# Antibody variants against a carrier domain-containing protein

The target, a carrier domain-containing protein: MILKEQLISVIYQAIDEVNAVLPPDQQLEKSIHTVLFGESGKLDSLGLVNMIVTTEQKIEENFGIAITLADEKAMSQRNSPFRTVESLAEYIPQLITERQHA

The starting antibody Fv, numbered sequentially along each chain: VH: EVKLDETGGGLVQPGRPMKLSCVASGFTSSLYIVNWVRQSPEKGLEWVAQILRISILQETYYSDSVKGRFTISRDDSKSSVYLQMNNLRVEDMGIYYCTGLTRRGFYWGQGTSVTVSS VL: DVVMTQTPLSLPVSLGDQASISCRSSQSVPETLLGDSLRWYLQKPGQSPKVLIYKASNRDSGVPDRFSGSGSGTDFTLKISRVEAEDLGVYFCSQESKSRMTFGGGTKLEIK

This is the structural model for those sequences.
């Protein structure tokens, strides 16, 4: 139902809003390879929180789905879902699927 | 709303360890960032350490004054954050608060007193 | 690190007076979408700090409208339009950036 390309577009919408309050040298590039958080990432802890909350808002606006990306009860043993735009776009469908089968 | 409750303070001799606990209750799924902040008459409010609670992310950060001596950690099954304080010094004495950043606001616990004296 | 300097350190007032407290940062405090880096707190005697203002100017839930915050960049102000007895205590500002927090030194609001 939700394509990876649609999720990447929604993440880019969230990046636009986060960038509006960031200095130019801290702004995020819109690319699937953009590092969001971690080694080489530009976001500090508060910046990551802002990005997560904004992404949740854009998902609800675009798809009508209320989701909590930061839920500590998610039991994935994968690489950090918040490292890159691509890893985040791959994580979201997994989380939606887990909610539907719970 | 989130409520934060600190425990584990008391009297300790210089050079000895102490472990503080912060138990979170209420709507903890949106408790994204937990800090320890301490307060003394001489230094006022002083940030000590931070831990993320964002899915599996639990990145930690420390003030320079405690780096290498203090360790912040979390146990999600107990909705708890800990501060392990090793090699305590007189300058570490004060009231220790845990704080939490949530979607709805920023919250302080009640504090727990740490006295470092020989 | 970002240094937060509060003035005055002590502010004696009569009930009903207007009070003004300044917080100045050593580096520009950025605006944020959520979890604003610039907050004001009140600590009443024997209590932990409580949030009054977030995002420099937004009142936290339940905070009376006699409290107002203003400012941006490096200069921030908290005003109390008509001081009441329940407002007495120590006021702090803080900022959060680069995964760290720093606090102002505090301002004691007390009766003359």
């Amino acid at each position: 139902m939700i394509l990876k390309e649609q999720l990447i577009s929604v993440i880019y919408q969230a990046i636009d809003e986060v960038n509006a309050v960031l200095p130019p040298d801290q702004q995020l590039e819109k690319s699937i390879h953009t590092v969001l958080f971690g080694e080489s990432g530009k976001l500090d802890s508060l910046g990551l929180v802002n990005m997560i909350v904004t992404t949740e808002q854009k998902i609800e606006e675009n798809f009508g789905i209320a989701i909590t990306l930061a839920d500590e009860k998610a039991m994935s043993q994968r690489n950090s879902p918040f490292r890159t735009v691509e890893s985040l776009a791959e994580y979201i469908p997994q989380l939606i699927t887990e909610r539907q089968h719970a | 709303e989130v409520k934060l409750d600190e425990t584990g303070g008391g009297l300790v001799q210089p050079g000895r360890p102490m472990k503080l606990s912060c138990v979170a209750s209420g709507f903890t799924s949106s408790l994204y960032i937990v800090n320890w902040v301490r307060q003394s008459p001489e230094k006022g409010l002083e940030w000590v350490a931070q831990i993320l609670r964002i899915s599996i992310l639990q990145e930690t950060y420390y003030s320079d004054s405690v780096k290498g001596r203090f360790t912040i950690s979390r146990d999600d099954s107990k909705s708890s954050v800990y501060l392990q304080m090793n090699n305590l010094r007189v300058e570490d004495m004060g009231i220790y608060y845990c704080t939490g950043l949530t979607r709805r606001g920023f919250y302080w616990g009640q504090g727990t007193s740490v006295t470092v004296s020989s | 690190d970002v240094v937060m300097t509060q003035t005055p350190l002590s502010l004696p007032v009569s009930l009903g007076d207007q009070a003004s407290i300044s917080c100045r940062s050593s580096q520009s405090v950025p605006e944020t979408l959520l979890g604003d880096s610039l907050r004001w707190y009140l600590q009443k005697p024997g209590q932990s700090p409580k949030v009054l203002i977030y995002k420099a100017s937004n009142r936290d839930s339940g905070v009376p409208d006699r409290f107002s915050g203003s400012g941006s960049g490096t200069d921030f102000t908290l005003k109390i339009s008509r001081v009441e007895a329940e407002d007495l205590g120590v006021y702090f500002c803080s900022q959060e950036s680069k995964s760290r927090m720093t606090f102002g030194g505090g301002t004691k609001l007390e009766i003359k």

All structures and binding outcomes here were computed, and none was tested by experiment.

## 1. Heavy I56T/light T32Y

Heavy Ile56, in CDR-H2, lay against target Pro81, and light Thr32, in CDR-L1, against target Leu46. With both replaced, predicted affinity rose, and this variant became the working design.

Heavy Thr56 hydrogen-bonded to the backbone of target Ser80, while light Tyr32 spread across target Val21, Leu22, Leu46, Gly47 and Asn50. Either the polar bond or the ring's broader coverage could account for the gain.

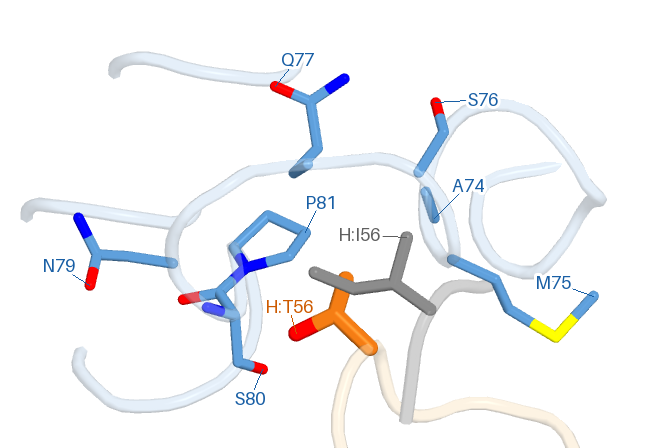
Heavy I56T near target Ser80 and Pro81, with the old side chain gray, the new one orange and target residues blue. Dashes in these pictures mark polar contacts in a single prediction; the description keeps to bonds found in a majority of the models.

## 2. Heavy S55G

Heavy Ser55 only grazed target Met75, Ser80 and Phe82. The glycine variant was predicted to bind more tightly and was carried forward.

Glycine made little contact itself, but heavy Ile33 gained packing against target Leu46. A more pliable CDR-H2 may have let neighboring residues settle better.

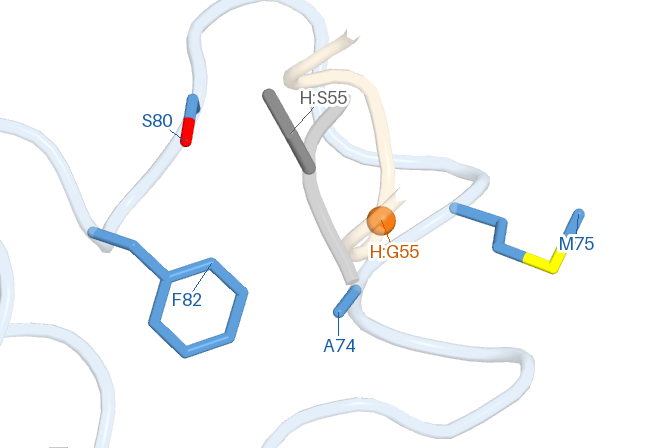
Heavy S55G beside target Ala74, Met75, Ser80 and Phe82.

## 3. Heavy I54Y

Heavy Ile54 sat among the hydrophobic side chains of target Leu48, Val49, Ile52 and Phe82. Tyrosine made predicted affinity fall sharply, so isoleucine stayed.

The ring reached target Ala70 but lost Leu48, and heavy Ile33 came away from target Leu46. The site probably suited a compact aliphatic group better than a long, flat ring with a hydroxyl.

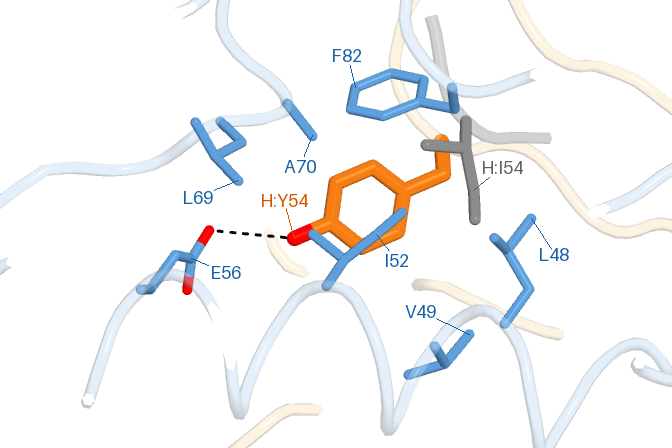
Heavy I54Y among target Leu48, Val49, Ile52, Ala70 and Phe82.

## 4. Light S99H

Light Ser99, in CDR-L3, hydrogen-bonded to the backbone and side chain of target Ser45. Histidine came out ahead in the prediction and joined the working design.

It preserved both bonds and added packing against target Phe37 and Asp44. That extra surface plausibly gave it the edge over serine.

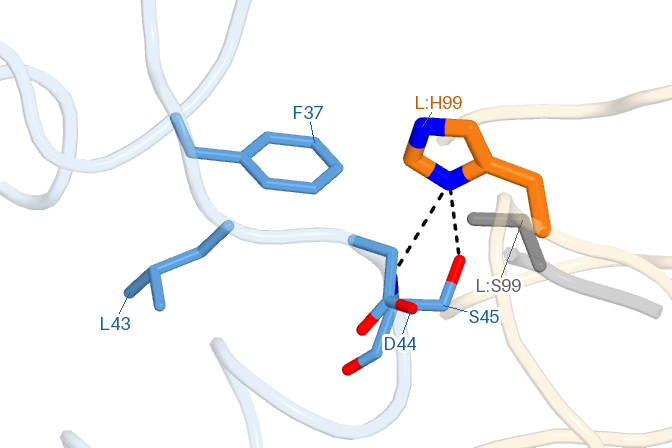
Light S99H next to target Phe37, Asp44 and Ser45.

## 5. Light Y32E/L34M

Light Tyr32 covered the patch around target Leu46, while light Leu34 touched target Val53 and bonded through its backbone to Asn50. The double variant was expected to be a weaker binder and was dropped.

Light Glu32 scarcely reached the patch, and light Met34 kept the packing but lost the bond. A carboxylate is a poor match for a largely nonpolar surface, although either change could have been responsible.

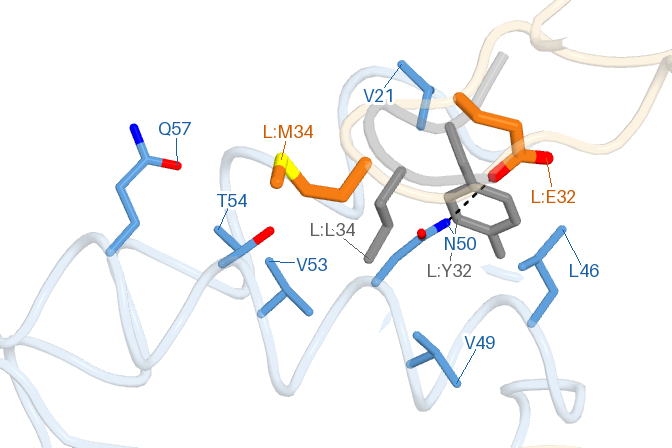
Light Y32E/L34M facing target Val21, Leu46, Asn50 and Val53.

## 6. Heavy R53S/light L33P/D60A

Heavy Arg53 brushed target Met75, light Leu33 brushed target Asn50 and Gln57, and light Asp60, in CDR-L2, had no lasting contact. Together the changes were predicted to be helpful, and all three were kept.

The replacements touched little or nothing, and light Tyr32 even lost target Leu22, so the contacts leave the gain unexplained. Proline might have stiffened CDR-L1, but it was never tried alone.

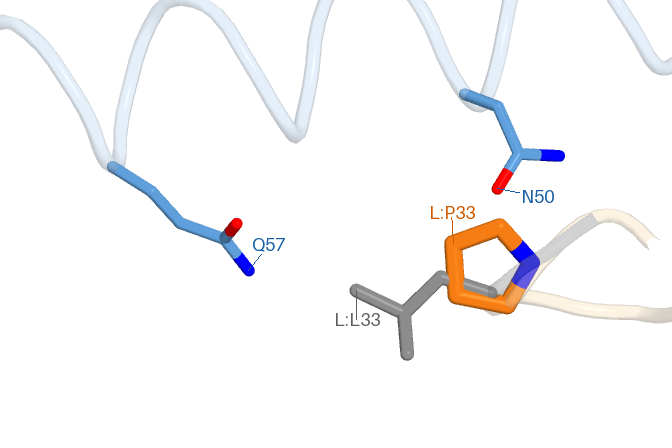
Light L33P near target Asn50 and Gln57.

## 7. Heavy S53E

Heavy Ser53 lay just within reach of target Lys73. Glutamate left predicted affinity about level and was not adopted.

It did pack against the lysine and form a salt bridge. Such pairs often earn little at an interface's edge, perhaps because water already satisfies both charges.

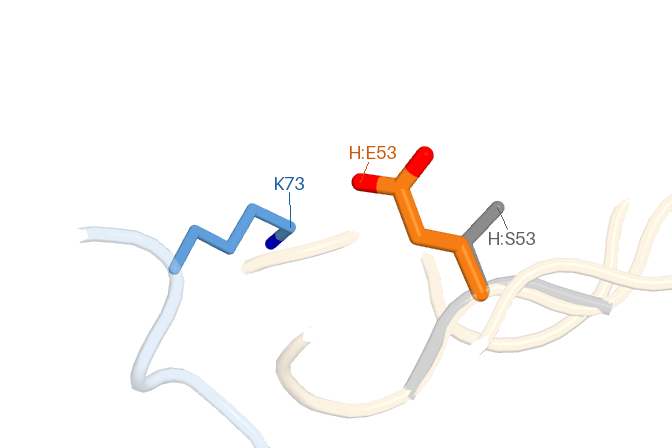
Heavy S53E beside target Lys73.

## 8. Light P30L

Light Pro30 rested on target Leu22. Leucine was predicted to be harmless but no improvement, so proline remained.

The new side chain only skimmed target Val21, Leu22, Pro23 and Gln26. Heavy Leu57 gained hydrophobic contacts while light Leu34 lost target Val53, shifts that may have canceled.

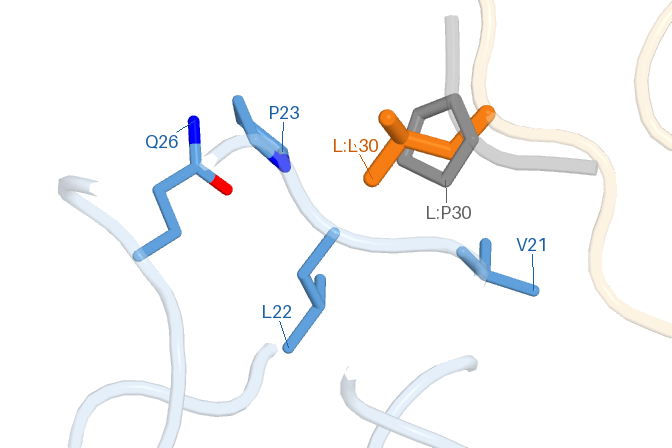
Light P30L near target Val21, Leu22, Pro23 and Gln26.

## 9. Light Y32F/D36E

Light Tyr32 packed against target Val21, Leu46, Gly47 and Asn50, whereas light Asp36 hardly met Leu46. The prediction barely moved, and the working design stood.

Phenylalanine covered the same patch plus target Leu22, and glutamate stayed peripheral. This suggested that the ring mattered more than its hydroxyl.

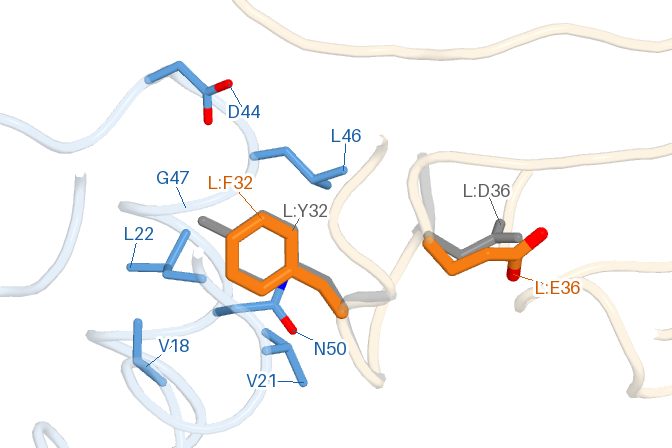
Light Y32F/D36E around target Val21, Leu22, Leu46, Gly47 and Asn50.

## 10. Heavy I54L/light H99G

Heavy Ile54 occupied its hydrophobic site, now including target Ala70, and light His99 engaged target Phe37, Asp44 and Ser45. This variant was predicted to bind about as tightly and was not kept.

Leucine reproduced the isoleucine's contacts. Glycine gave up the histidine's packing and bonds, while heavy Glu59 picked up target Phe37. Either those interactions were dispensable or their loss was offset elsewhere.

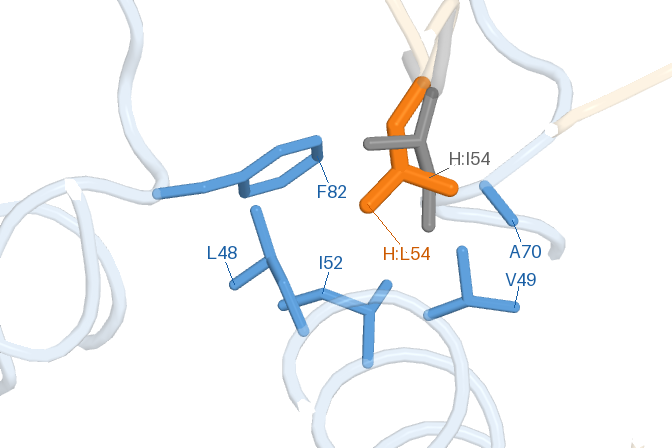
Heavy I54L among target Leu48, Val49, Ile52, Ala70 and Phe82.

## 11. Heavy I54N

Heavy Ile54 bridged the target's Leu48–Ile52 helix and its Ala70 and Phe82. With asparagine, the design came out far behind in the prediction, and the change was discarded.

Asparagine left that site for target Phe37 and a backbone bond to Ser80. Hydrogen bonds from heavy Tyr32 to target Asp71 and from heavy Gly55 to target Ala70 also vanished. Losing the nonpolar anchor apparently unseated its neighbors.

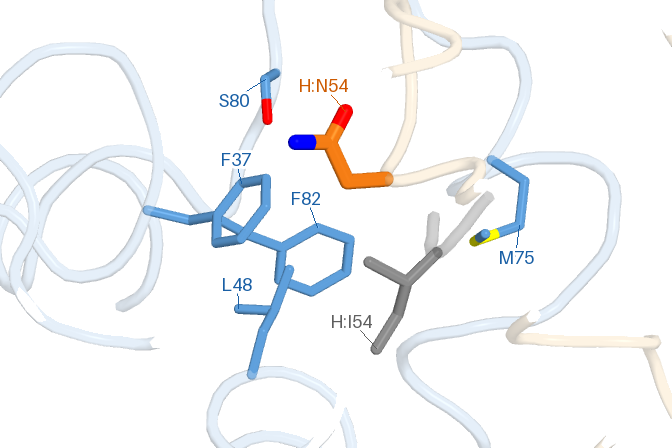
Heavy I54N near target Phe37, Ser80 and Phe82, with the old binder laid onto the new pose.

## 12. Heavy Y32I/G55S/light Y32T

Heavy Tyr32, in CDR-H1, packed against target Val49, Ala70 and Asp71 and hydrogen-bonded to the last. Heavy Gly55 paired backbones with target Ala70, and light Tyr32 covered the Leu46 patch. Predicted affinity fell steeply, and none of the changes survived.

Heavy Ile32 retained only target Val49, and heavy Ser55 traded the backbone bond for contact with target Phe82. Light Thr32 gained a bond to target Asn50 but lost Leu46 and Gly47. Removing both rings was probably costly, though no single change could be blamed.

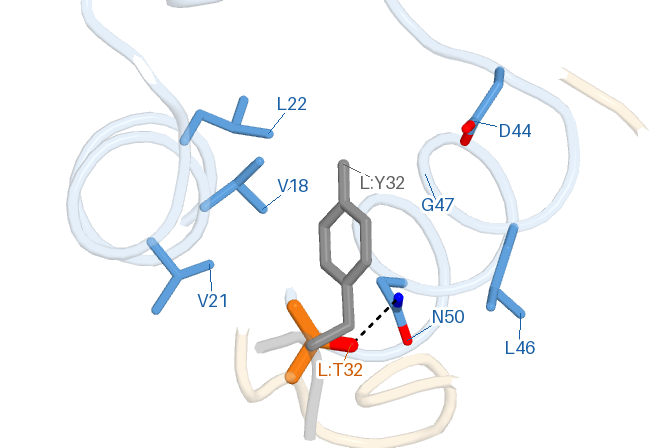
Light Y32T against target Val21, Leu46, Gly47 and Asn50.

## 13. Heavy T56G/L57E/R103P

Heavy Thr56 touched target Ala74, heavy Leu57 touched target Phe37, and heavy Arg103, in CDR-H3, formed salt bridges with target Glu56 and Asp71. The combination was predicted to be harmful and was set aside.

Glycine and proline made no lasting contacts, while glutamate kept target Phe37 and bonded to Ser80. Heavy Tyr32 also lost target Asp71. Abandoning the acidic pair was one plausible cause among several.

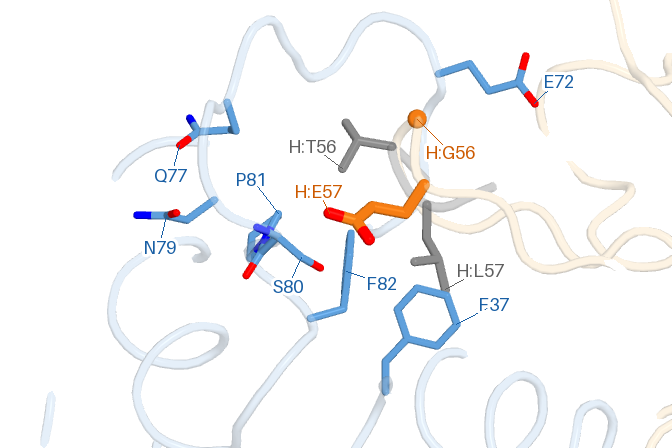
Heavy L57E/T56G near target Phe37, Ser80 and Phe82.

## 14. Heavy I54L/T56S/light H99N

Heavy Ile54 filled the hydrophobic site, heavy Thr56 met target Ala74, and light His99 bonded to target Ser45. Predicted affinity held roughly steady, leaving the working design unchanged.

Leucine again matched isoleucine, serine loosened the Ala74 contact, and asparagine kept both Ser45 bonds without reaching Phe37. The replacements probably preserved enough of the original chemistry.

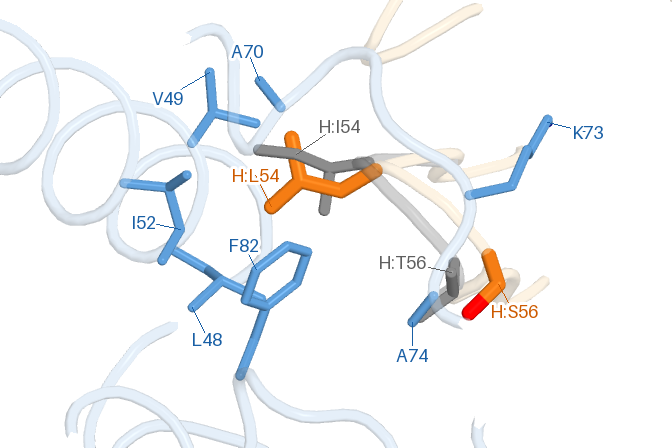
Heavy I54L/T56S beside target Leu48, Ile52, Ala74 and Phe82.

## 15. Heavy L57G/light L34N

Heavy Leu57 leaned on target Phe37, and light Leu34 on target Val53. The variant was predicted to bind more weakly and was not pursued.

Glycine lost contact, whereas asparagine added hydrogen bonds to target Thr54 and Gln57. The pose shifted, breaking the heavy chain's bonds to target Ala70 and Asp71. The new polar contacts apparently could not repay those losses.

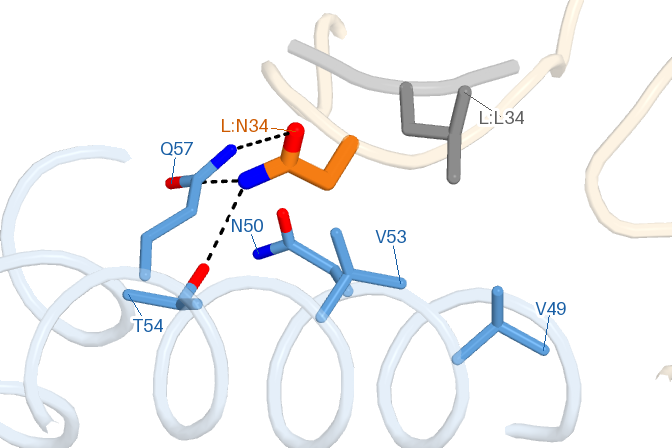
Light L34N near target Asn50, Val53, Thr54 and Gln57.

## 16. Heavy G55N/T56Y/light D36F

Heavy Gly55 bonded to the backbone of target Ala70, heavy Thr56 touched target Ala74, and light Asp36 grazed target Leu46. The variant came out about even in the prediction and was not retained.

Asparagine kept the Ala70 bond and added others to target Leu69, Glu72 and Tyr91. Tyrosine reached target Gln77 and Arg78, while phenylalanine remained marginal. Heavy position 55 thus had room for a side chain, but the new bonds may merely have replaced bonds to water.

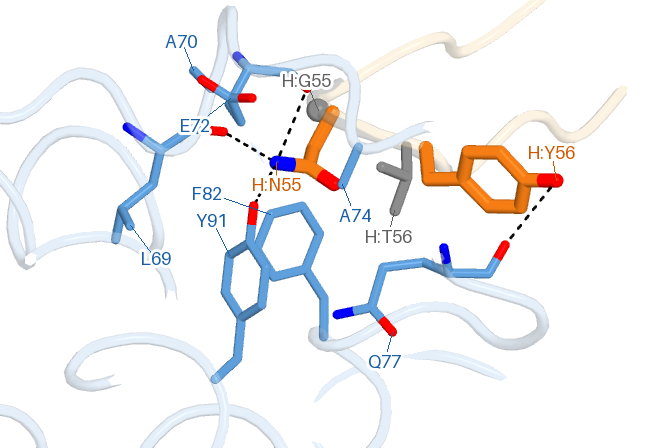
Heavy G55N/T56Y near target Leu69, Ala70, Glu72, Gln77 and Tyr91.

## 17. Heavy I54Q

Heavy Ile54 packed against target Leu48, Val49, Ile52, Ala70 and Phe82. The glutamine variant was expected to be a much weaker binder and was dropped.

Only the Ile52 and Phe82 contacts remained, and the neighboring bonds to target Ala70 and Asp71 broke. As with asparagine, an amide seemed ill suited to these nonpolar surroundings.

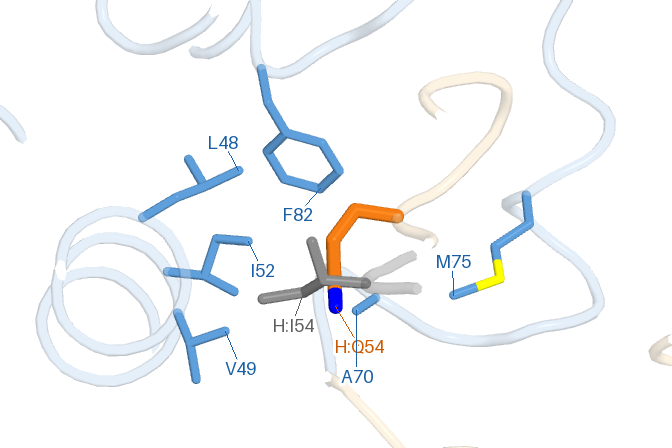
Heavy I54Q among target Leu48, Val49, Ile52, Ala70 and Phe82.

## 18. Light S97T

Light Ser97, in CDR-L3, made only glancing contact with target Asp44. Threonine was predicted to be essentially neutral, so serine stayed.

The contact remained just as faint, suggesting that the added methyl group found nothing useful to cover.

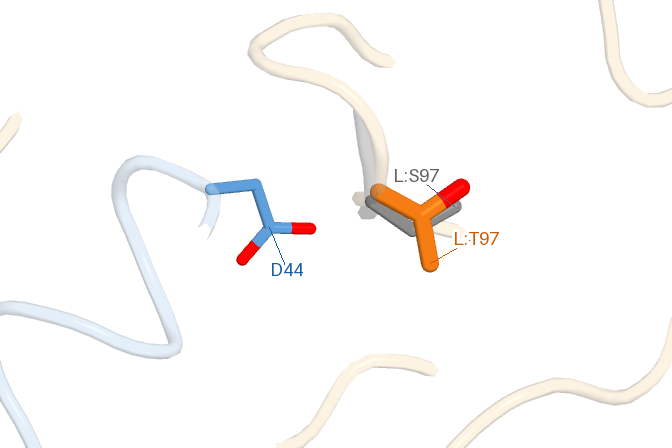
Light S97T beside target Asp44.

## What the predictions favor

Variant 6 was the best overall, with a confidently modelled interface and a predicted affinity far above that of the start. It carried heavy R53S/S55G/I56T and light T32Y/L33P/S99H/D60A.

Its sequence: VH: EVKLDETGGGLVQPGRPMKLSCVASGFTSSLYIVNWVRQSPEKGLEWVAQILSIGTLQETYYSDSVKGRFTISRDDSKSSVYLQMNNLRVEDMGIYYCTGLTRRGFYWGQGTSVTVSS VL: DVVMTQTPLSLPVSLGDQASISCRSSQSVPEYPLGDSLRWYLQKPGQSPKVLIYKASNRASGVPDRFSGSGSGTDFTLKISRVEAEDLGVYFCSQESKHRMTFGGGTKLEIK

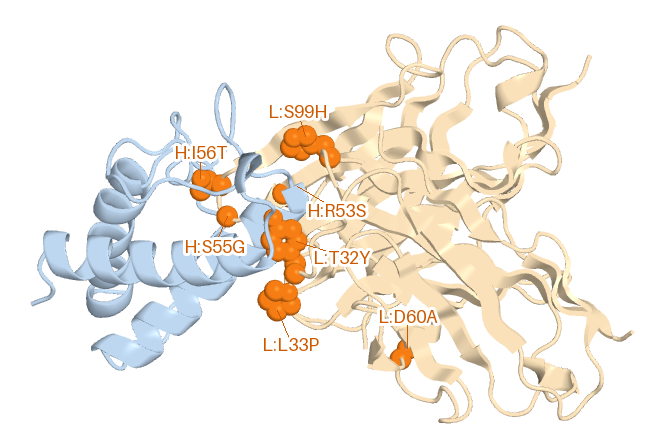
The final complex, with the target pale blue, the binder pale orange and side chains that differ from the start as orange spheres.

The predictions most clearly favored a branched aliphatic side chain, isoleucine or leucine, at heavy 54, against target Leu48, Val49, Ile52, Ala70 and Phe82. They also favored an aromatic ring at light 32 over the target's Leu46 patch, though that evidence came from combined changes. Glycine at heavy 55 and histidine at light 99, beside target Ser45, each did better than serine, but neither appeared indispensable.

Less directly, they supported keeping heavy Tyr32 and Arg103 by target Asp71 and Glu56, heavy Leu57 on target Phe37, and light Leu34 on target Val53. They argued against tyrosine or amides at heavy 54, and against giving up hydrophobic packing for peripheral polar contacts. Extra salt bridges or hydrogen bonds at the rim offered little predicted benefit.